# An antibody Fv against a bacterial excisionase

The target is an excisionase from Pseudomonadota, and the sequence used may be just one domain of it. The site is a largely helical surface that mixes hydrophobic and charged side chains.

Target sequence: MIRWLTISKFAAESGYSEKAIRRKIEDRIWAEGRIWRKAPDGRILISTEGYEEWVERGGVLKRIQPRVSKSRE

The binder is an antibody Fv with a heavy chain (HC) and a light chain (LC), each numbered sequentially as shown.

Starting design: VH: EVQLVESGGGLVQPGGSLRLSCAASGFTIRHYIMHWVRQATGKGLEWVSGIHIFGSIDYPDSVKGRFTISRENAKNSLYLQMNSLRAGDTAVYYCARVELAPDGGGIGMAVWGQGTTVTVSS VL: DIQMTQSPSTLSASVGDRVTITCRASQSIYDVLAWYQQKPGKAPKLLIYKASNLQSGVPSRFSGSGSGTEFTLTISSLQPDDFATYYCKQNYDGYTFGQGTKVEIK

Backbone model:
């Protein structure tokens, strides 16, 4: 399930501080569009799927494939 | 000190069920990728389940539909519910935590428990 | 499923030898590969992540290389503590371990 979270919500769920999240964005460690984007109202949103992929693959994205069944917690 | 302690292993008949527990201390389990990995005596390692930080769950075909991973944040614990057990499920079961690199990417299973033994035999 | 094949299955070596273990993926996994060491009765220990990065606390005699489908773990000068079984693991799609390579004393 893909969720887009505000910085504050992402921090609460992930254990990152808001400062650490903003630094990842400012230093371009997290790719715009894949991990974060700016909403029309100006807020920064973080993709849970984009973050999970970055953690597993260090920015390497696998080719588009048919979705395999996955369960949610 | 960061520690993982598995429990709940034992002897069970084919077709039976067993629930494994993994108690985490020294860190918040909710904030990490957690896995179950098993190893039959004299055999290699086999991944059997994983749960990602935001709740994505995955299984190999060998256990899909029979095993269920879960976590209970209030008890800082990971679980593996194993149903319809077979002789081939006999193994030591480890829980493991994925470590993050200094730059934030995942590096692999760096924290492991001691394992708990499951024996499926008539 | 992505299959990981290690070679050799067993390797006899002496202290001081240079040891090389290979791991082949059934399809490209880019650099999304880790190496683990395991001794009898113990949990595995992470050595190398992302094909070539040394985990903290691992001696510099261990190194990893490769990308795509072919990967190697090298021990430049084998020490007594290095007699163990070694596993590669991919996490590009699912999680698959190689079958293991046992390094034995000659």
């Amino acid at each position: 399930m893909i969720r887009w979270l505000t910085i504050s919500k992402f921090a609460a769920e992930s254990g990152y501080s808001e400062k650490a999240i903003r630094r990842k964005i400012e230093d371009r460690i997290w790719a715009e569009g894949r991990i974060w984007r700016k909403a029309p109202d100006g807020r920064i949103l973080i993709s849970t799927e984009g973050y999970e992929e970055w953690v597993e693959r260090g920015g390497v994205l696998k080719r588009i494939q048919p979705r395999v069944s996955k369960s949610r917690e | 000190e960061v520690q993982l302690v598995e429990s709940g292993g034992g002897l069970v008949q084919p077709g039976g069920s067993l629930r494994l527990s993994c108690a985490a201390s020294g860190f918040t389990i909710r904030h990490y990728i957690m896995h179950w990995v098993r190893q039959a005596t004299g055999k290699g390692l086999e991944w059997v389940s994983g749960i990602h930080i935001f709740g994505s769950i995955d299984y190999p075909d060998s256990v899909k539909g029979r095993f269920t991973i879960s976590r209970e944040n209030a008890k800082n614990s990971l679980y593996l519910q194993m149903n319809s057990l077979r002789a081939g499920d006999t193994a030591v079961y480890y829980c493991a935590r994925v470590e993050l690199a200094p730059d934030g990417g995942g590096i692999g299973m760096a924290v492991w428990g001691q394992g708990t033994t499951v024996t499926v035999s008539s | 499923d992505i299959q990981m094949t290690q070679s050799p299955s067993t390797l006899s070596a002496s202290v001081g030898d240079r040891v090389t273990i290979t791991c082949r993926a059934s399809q490209s996994i880019y650099d999304v590969l880790a190496w683990y060491q395991q001794k009898p009765g113990k949990a595995p220990k992470l050595l190398i992540y992302k094909a070539s990065n040394l985990q903290s606390g691992v001696p510099s005699r261990f190194s990893g290389s490769g990308s795509g489908t072919e990967f190697t773990l090298t021990i430049s000068s084998l020490q007594p503590d290095d007699f163990a079984t070694y596993y590669c693991k991919q996490n590009y799609d699912g999680y698959t371990f190689g079958q293991g390579t046992k390094v034995e004393i000659k």

The structures are computed rather than measured, and every verdict on binding is a prediction drawn from a modeled interface.

At the start, the HC faces target Phe10 to Gly15 and the helix from Thr48 to Glu56, while the LC meets target Glu56, Arg57 and the stretch beyond. Each design is built on the running best and compared with it.

## The CDR-H2 loop

The first design, HC p.Phe54Leu, is expected to be a weaker binder than the start. In CDR-H2, Phe54 lies against target Leu5, Phe10, Glu13, Thr48, Tyr51 and Glu52, and its backbone hydrogen-bonds to that last residue. The leucine variant cannot be placed reliably, but a smaller, nonplanar side chain plausibly fills this broad pocket less well.

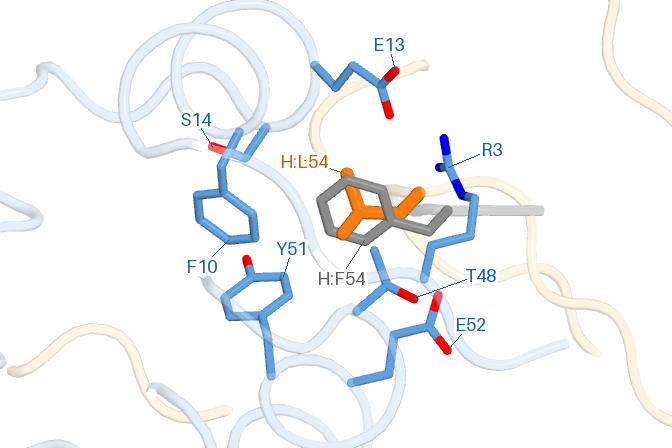
HC p.Phe54Leu near target Phe10, Glu13, Tyr51 and Glu52, with the old side chain gray, the new one orange and target residues blue. Here and below, any dashes link polar atoms that lie close in one sampled model; the text counts only contacts that most of the models share.

HC p.Phe54Tyr + HC p.Gly105Ser + LC p.Tyr95Ser is predicted to be damaging. It adds a hydroxyl to the pocket ring, puts a side chain where CDR-H3 grazes target Trp54 and Val55, and removes a CDR-L3 tyrosine that rests on target Glu56 and hydrogen-bonds to it. With no dependable pose, the three effects cannot be separated.

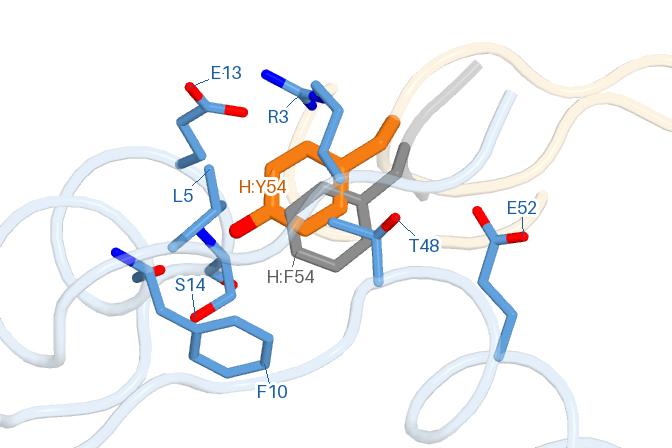
HC p.Phe54Tyr laid onto the earlier design's pose, near target Leu5, Phe10, Glu13 and Thr48.

HC p.Ile57Trp is predicted to be tolerated, with no clear gain or loss. Neither side chain at this CDR-H2 position keeps a steady hold on the target, so the extra bulk seems to have little to act on. A backbone hydrogen bond appears between HC Ile53 and target Glu52, but the start remains the running best.

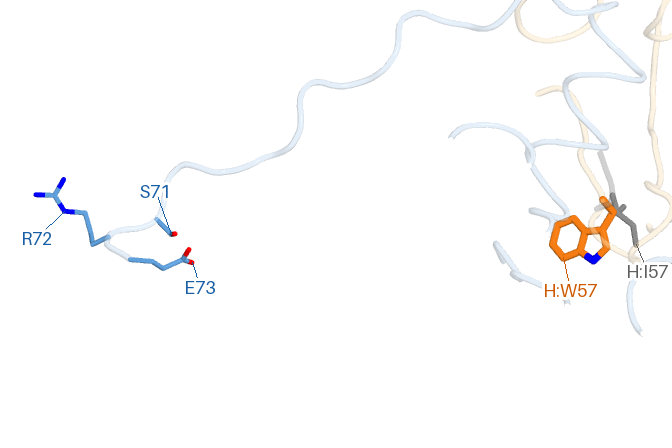
HC p.Ile57Trp with target Ser71, Arg72 and Glu73.

## CDR-L1 and CDR-H3

With LC p.Val32Leu, the Fv is expected to be a stronger binder, and this becomes the running best. In CDR-L1, the valine leans on target Arg57, whereas the longer leucine also reaches target Val60. A little more hydrophobic contact may explain the gain, even though LC Tyr95 stops packing against target Glu56.

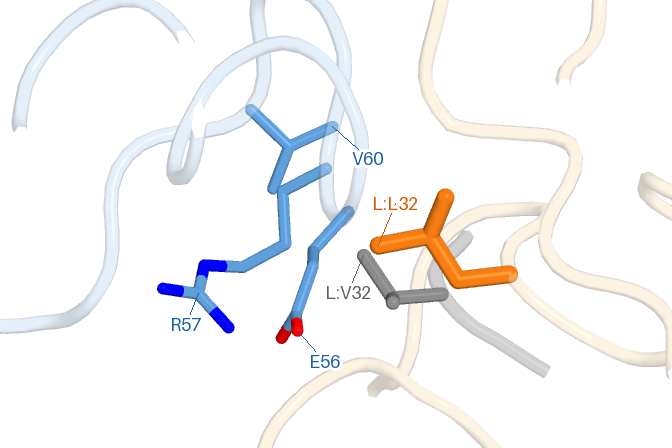
LC p.Val32Leu beside target Glu56, Arg57 and Val60.

HC p.Asp103Gly + HC p.Gly105Val + HC p.Gly106Ala is computed to be favorable, and all three CDR-H3 changes are carried forward. Asp103 only skims target Trp54 and Gly58, while Gly103 makes a backbone hydrogen bond to target Lys24. Val105 trades the glycine's backbone bonds to target Trp54 and Val55 for packing on the tryptophan. Ala106 turns a faint touch on target Val55 into packing and a backbone hydrogen bond. CDR-H2 loses its contacts with target Ser71 and Glu73. Small hydrophobic side chains probably suit this nonpolar patch and may steady a glycine-rich loop, but the credit belongs to the set.

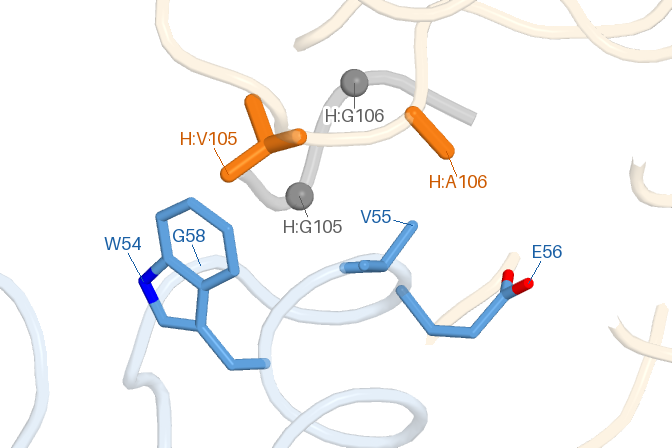
HC p.Gly105Val + HC p.Gly106Ala near target Trp54, Val55, Glu56 and Gly58, with the old binder laid onto the new pose.

## The central helix and its flanks

HC p.Ile33Arg + LC p.Tyr30Ile + LC p.Asn91Tyr is predicted to be severely damaging. In the running best, HC Ile33 of CDR-H1 brushes target Val55 and Glu56, LC Tyr30 of CDR-L1 covers target Val60, and LC Asn91 of CDR-L3 hydrogen-bonds to the backbone of target Glu56. The variant has no trustworthy pose. Two larger side chains could crowd the helix, though that is conjecture.

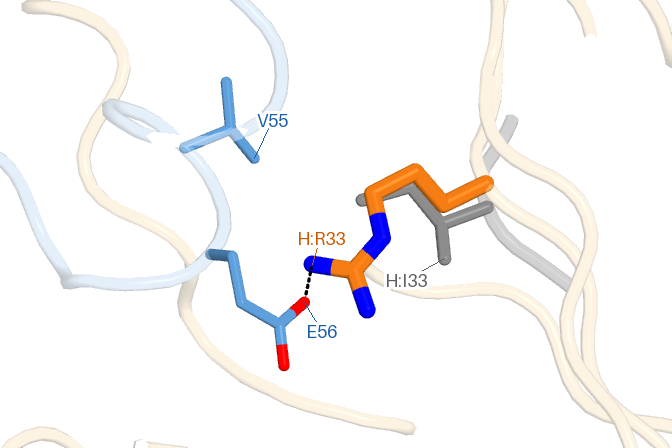
HC p.Ile33Arg next to target Val55 and Glu56.

The pair HC p.Gly55Glu + LC p.Tyr30Trp is computed to be unfavorable. Like the glycine, the CDR-H2 glutamate scarcely meets target Glu52, but it brings a like charge nearby. The tryptophan only grazes target Val60 and Leu61, where the tyrosine sat firmly on the valine. Either effect could outweigh a new contact between HC Val105 and target Gly58.

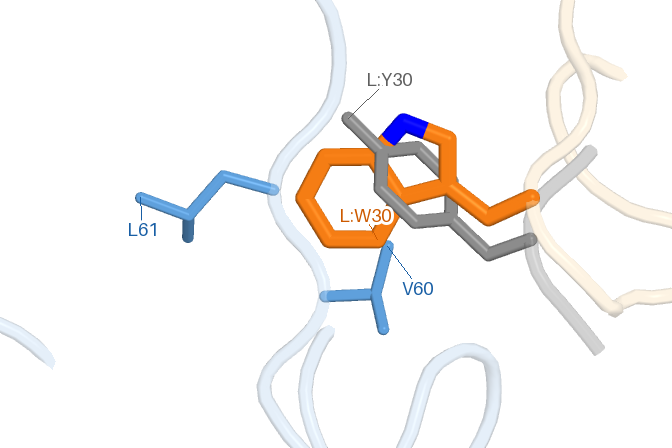
LC p.Tyr30Trp beside target Val60 and Leu61.

HC p.Phe54Leu, now made on the current running best, is expected to be a weaker binder. This time there is a pose to read: leucine keeps the backbone bond and most of the ring's neighbors but loses target Leu5, while HC Val105 picks up target Gly58. Reaching the pocket is apparently not the same as filling it.

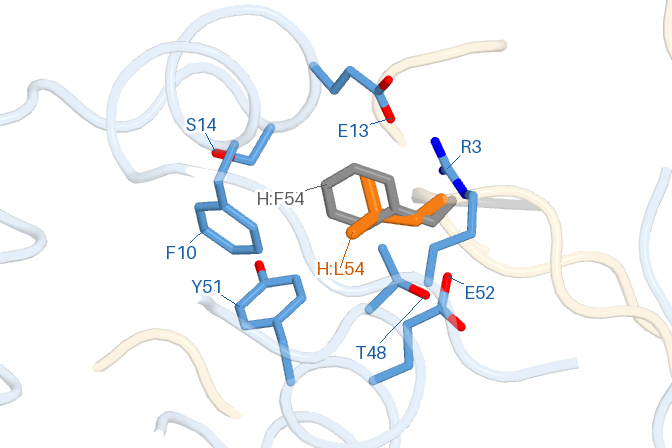
HC p.Phe54Leu among target Phe10, Glu13, Ser14, Thr48, Tyr51 and Glu52.

## CDR-H3 and its light-chain neighbors

HC p.Val105Trp + HC p.Ala106Phe + LC p.Tyr95Lys is predicted to be damaging. The binder shifts on the target. HC Trp105 moves from target Trp54 into the pocket that HC Phe54 holds in the running best, hydrogen-bonding to target Glu52. HC Phe106 leaves target Val55 for Glu13 and Gly15. LC Lys95 merely brushes target Gly15, without the tyrosine's bond to target Glu56, and LC Asp93 stops packing on target Lys62. The large rings may simply not fit the original arrangement.

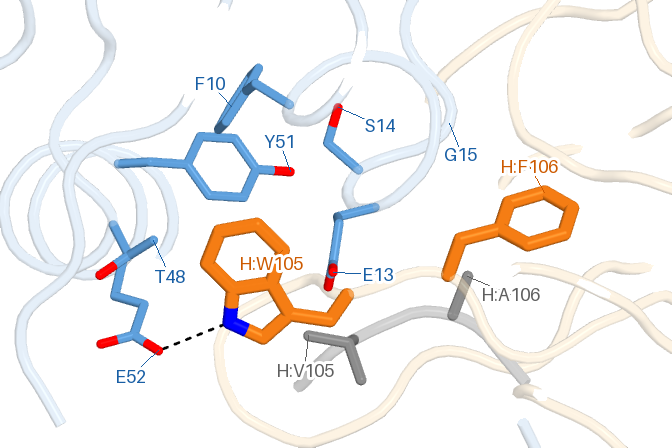
HC p.Val105Trp + HC p.Ala106Phe near target Phe10, Glu13, Gly15 and Tyr51, with the old binder laid onto the new pose.

HC p.Ala106Val is expected to be a much weaker binder. The valine keeps both of alanine's interactions with target Val55 and even adds packing on target Glu56. Elsewhere, however, HC Gly103 loses target Lys24, HC Val105 loses target Trp54 and HC Ile53 loses target Tyr51. Two extra methyl groups seem enough to unseat the loop.

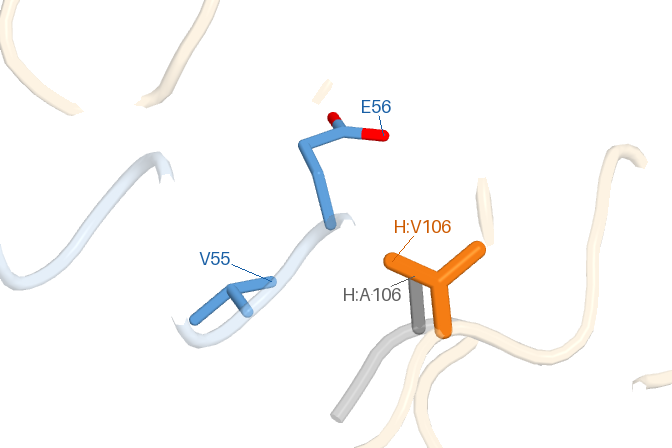
HC p.Ala106Val against target Val55 and Glu56.

HC p.Val105Gly + HC p.Ala106Gly + LC p.Leu32Val is computed to be strongly unfavorable. The glycines make backbone bonds to target Trp54 and Val55 but offer no side-chain packing. HC Gly103 lets go of target Lys24, HC His52 of Val55 and HC Phe54 of Leu5. New packing by HC Ile33, HC Leu100 and LC Tyr95 does not compensate. LC Val32 touches both target Arg57 and Val60 here, so reach alone cannot explain leucine's earlier advantage. This design differs from the start only by HC Gly103, which suggests that glycine is not sufficient by itself.

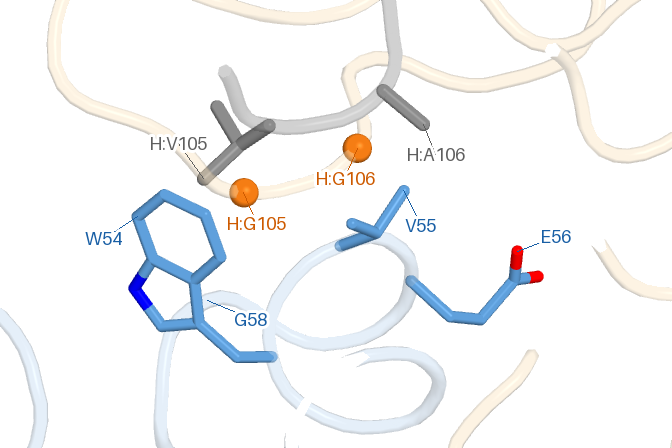
HC p.Val105Gly + HC p.Ala106Gly near target Trp54, Val55, Glu56 and Gly58.

## Around target Glu52, Val55 and Glu56

HC p.Ile33Phe + LC p.Tyr30Leu is predicted to be highly damaging. The phenylalanine presses on target Glu52, Val55 and Glu56, where isoleucine was marginal, and the leucine still covers target Val60. HC Val105 and LC Lys50 gain contacts with target Gly58. Yet HC His52 loses target Val55, HC Ile53 loses target Tyr51 and LC Leu32 loses target Val60. The ring may wedge its neighbors away, although the LC change could contribute.

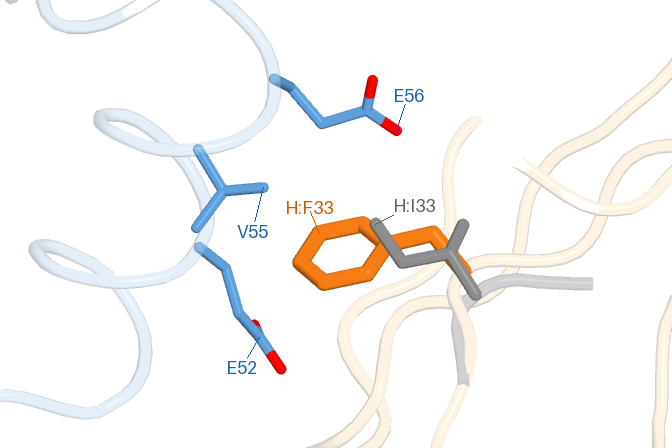
HC p.Ile33Phe against target Glu52, Val55 and Glu56.

For HC p.Gly55Arg + HC p.Ser56Ile + LC p.Tyr95Trp, the result is computed to be very unfavorable. Arginine replaces the glycine that skirts target Glu52, isoleucine removes the hydroxyl bonded to that glutamate, and tryptophan removes the one bonded to target Glu56. No convincing pose emerges, so lost hydrogen bonds and added bulk are only candidate causes.

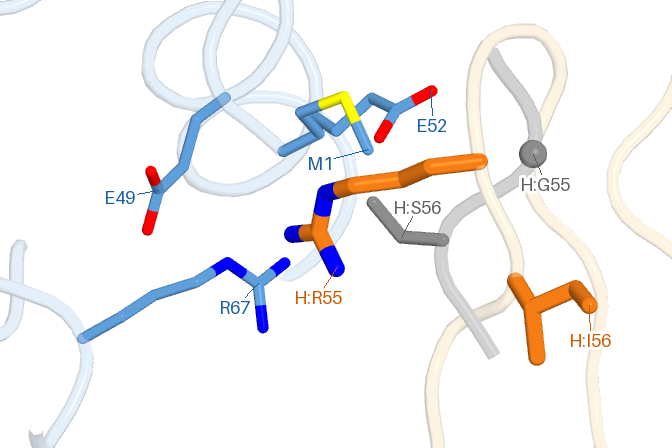
HC p.Ser56Ile + HC p.Gly55Arg with target Met1, Glu49, Glu52 and Arg67.

HC p.His52Asp + HC p.Val105Gly is expected to be a far weaker binder. In CDR-H2, His52 lies across target Glu52, Val55 and Glu56 and hydrogen-bonds to the last. The variant's pose is uncertain, but an aspartate between two glutamates would probably be repelled, and the glycine gives up the side chain that rests on target Trp54.

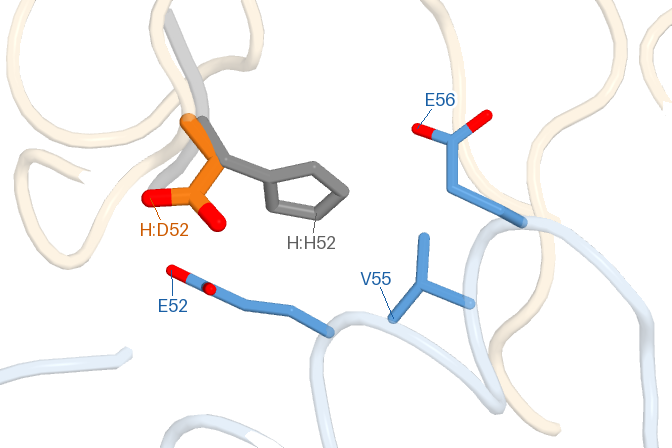
HC p.His52Asp laid onto the earlier design's pose, near target Glu52, Val55 and Glu56.

HC p.Ala106Leu is predicted to be heavily damaging. Leucine loses alanine's backbone bond and only skims target Val55 and Glu56, though HC Leu100 now packs on that valine. The same contacts with target Lys24, Trp54 and Tyr51 vanish as with HC Val106. Together, these two single changes argue that there is room here for a methyl group and little more.

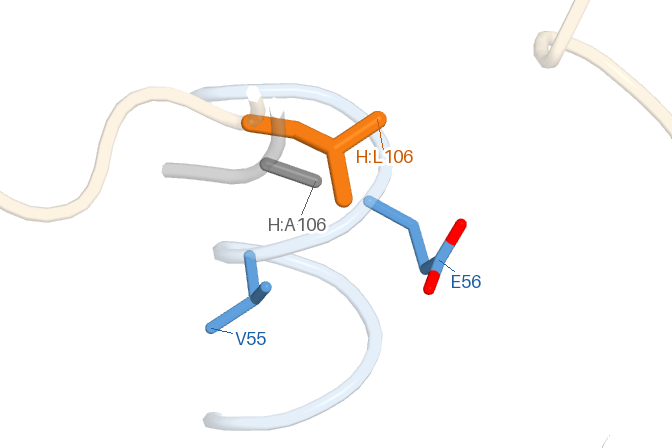
HC p.Ala106Leu beside target Val55 and Glu56.

HC p.Ser56Thr + HC p.Asp58Lys is predicted to be advantageous and becomes the running best. In CDR-H2, threonine preserves the serine's hydrogen bond to target Glu52, while neither residue at HC position 58 makes a lasting contact. HC Arg30 regains the salt bridge to target Glu13 that it had at the start, and LC Tyr92 and Asp93 lose their contacts with target Lys62. Replacing an acid with a base may suit this glutamate-rich face, but the contacts do not settle which change matters.

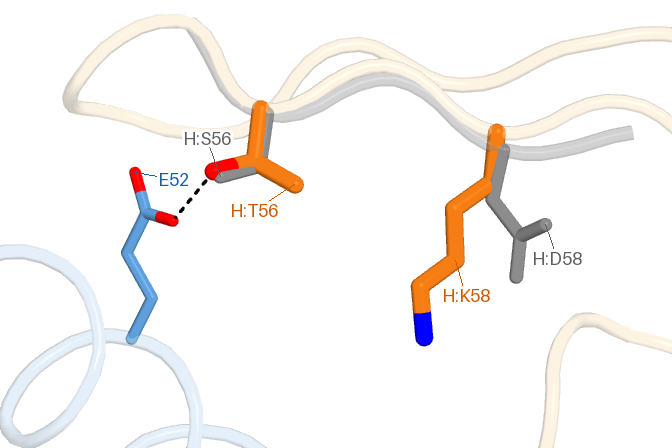
HC p.Ser56Thr + HC p.Asp58Lys with target Glu52.

## The whole interface

The best design overall is HC p.Ser56Thr + HC p.Asp58Lys + HC p.Asp103Gly + HC p.Gly105Val + HC p.Gly106Ala + LC p.Val32Leu. It is expected to be a much stronger binder than the start, though its modeled interface carries only moderate confidence.

Final design: VH: EVQLVESGGGLVQPGGSLRLSCAASGFTIRHYIMHWVRQATGKGLEWVSGIHIFGTIKYPDSVKGRFTISRENAKNSLYLQMNSLRAGDTAVYYCARVELAPGGVAIGMAVWGQGTTVTVSS VL: DIQMTQSPSTLSASVGDRVTITCRASQSIYDLLAWYQQKPGKAPKLLIYKASNLQSGVPSRFSGSGSGTEFTLTISSLQPDDFATYYCKQNYDGYTFGQGTKVEIK

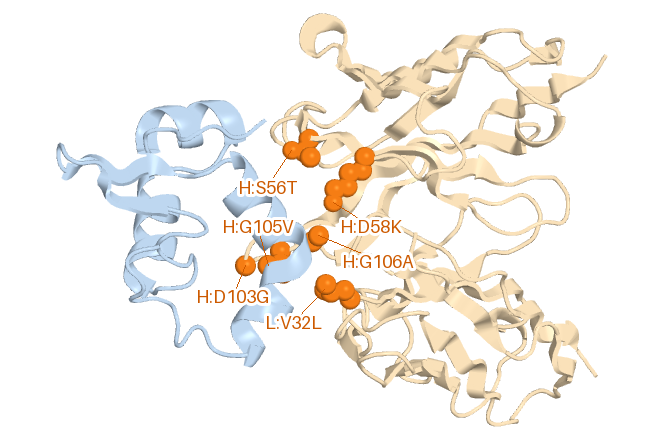
The whole final complex, with the target pale blue, the binder pale orange and side chains that differ from the start as orange spheres.

## What this target wants from a binder

The predictions favor phenylalanine over leucine at HC 54, in the pocket lined by target Phe10, Thr48 and Tyr51, with HC Ile53 alongside. Against target Trp54 and Val55 they favor compact hydrophobic side chains, valine at HC 105 and alanine at HC 106, with HC Gly103 offering its backbone to target Lys24. Target Arg57 and Val60 appear best served by LC Leu32, supported by LC Tyr30 and Tyr92.

The target's acids call for hydrogen-bond donors and positive charge: HC His52 for Glu56, a small hydroxyl at HC 56 for Glu52, and HC Arg30 for Glu13.

The clearest thing to avoid is a side chain larger than alanine at HC 106. Bulk at HC 33, new acids near target Glu52 and Glu56, and replacing LC Tyr30 or Tyr95 also look unfavorable, though these are seen only in combination with other changes. In these models, an added contact is a poor bargain when it costs the neighboring residues theirs.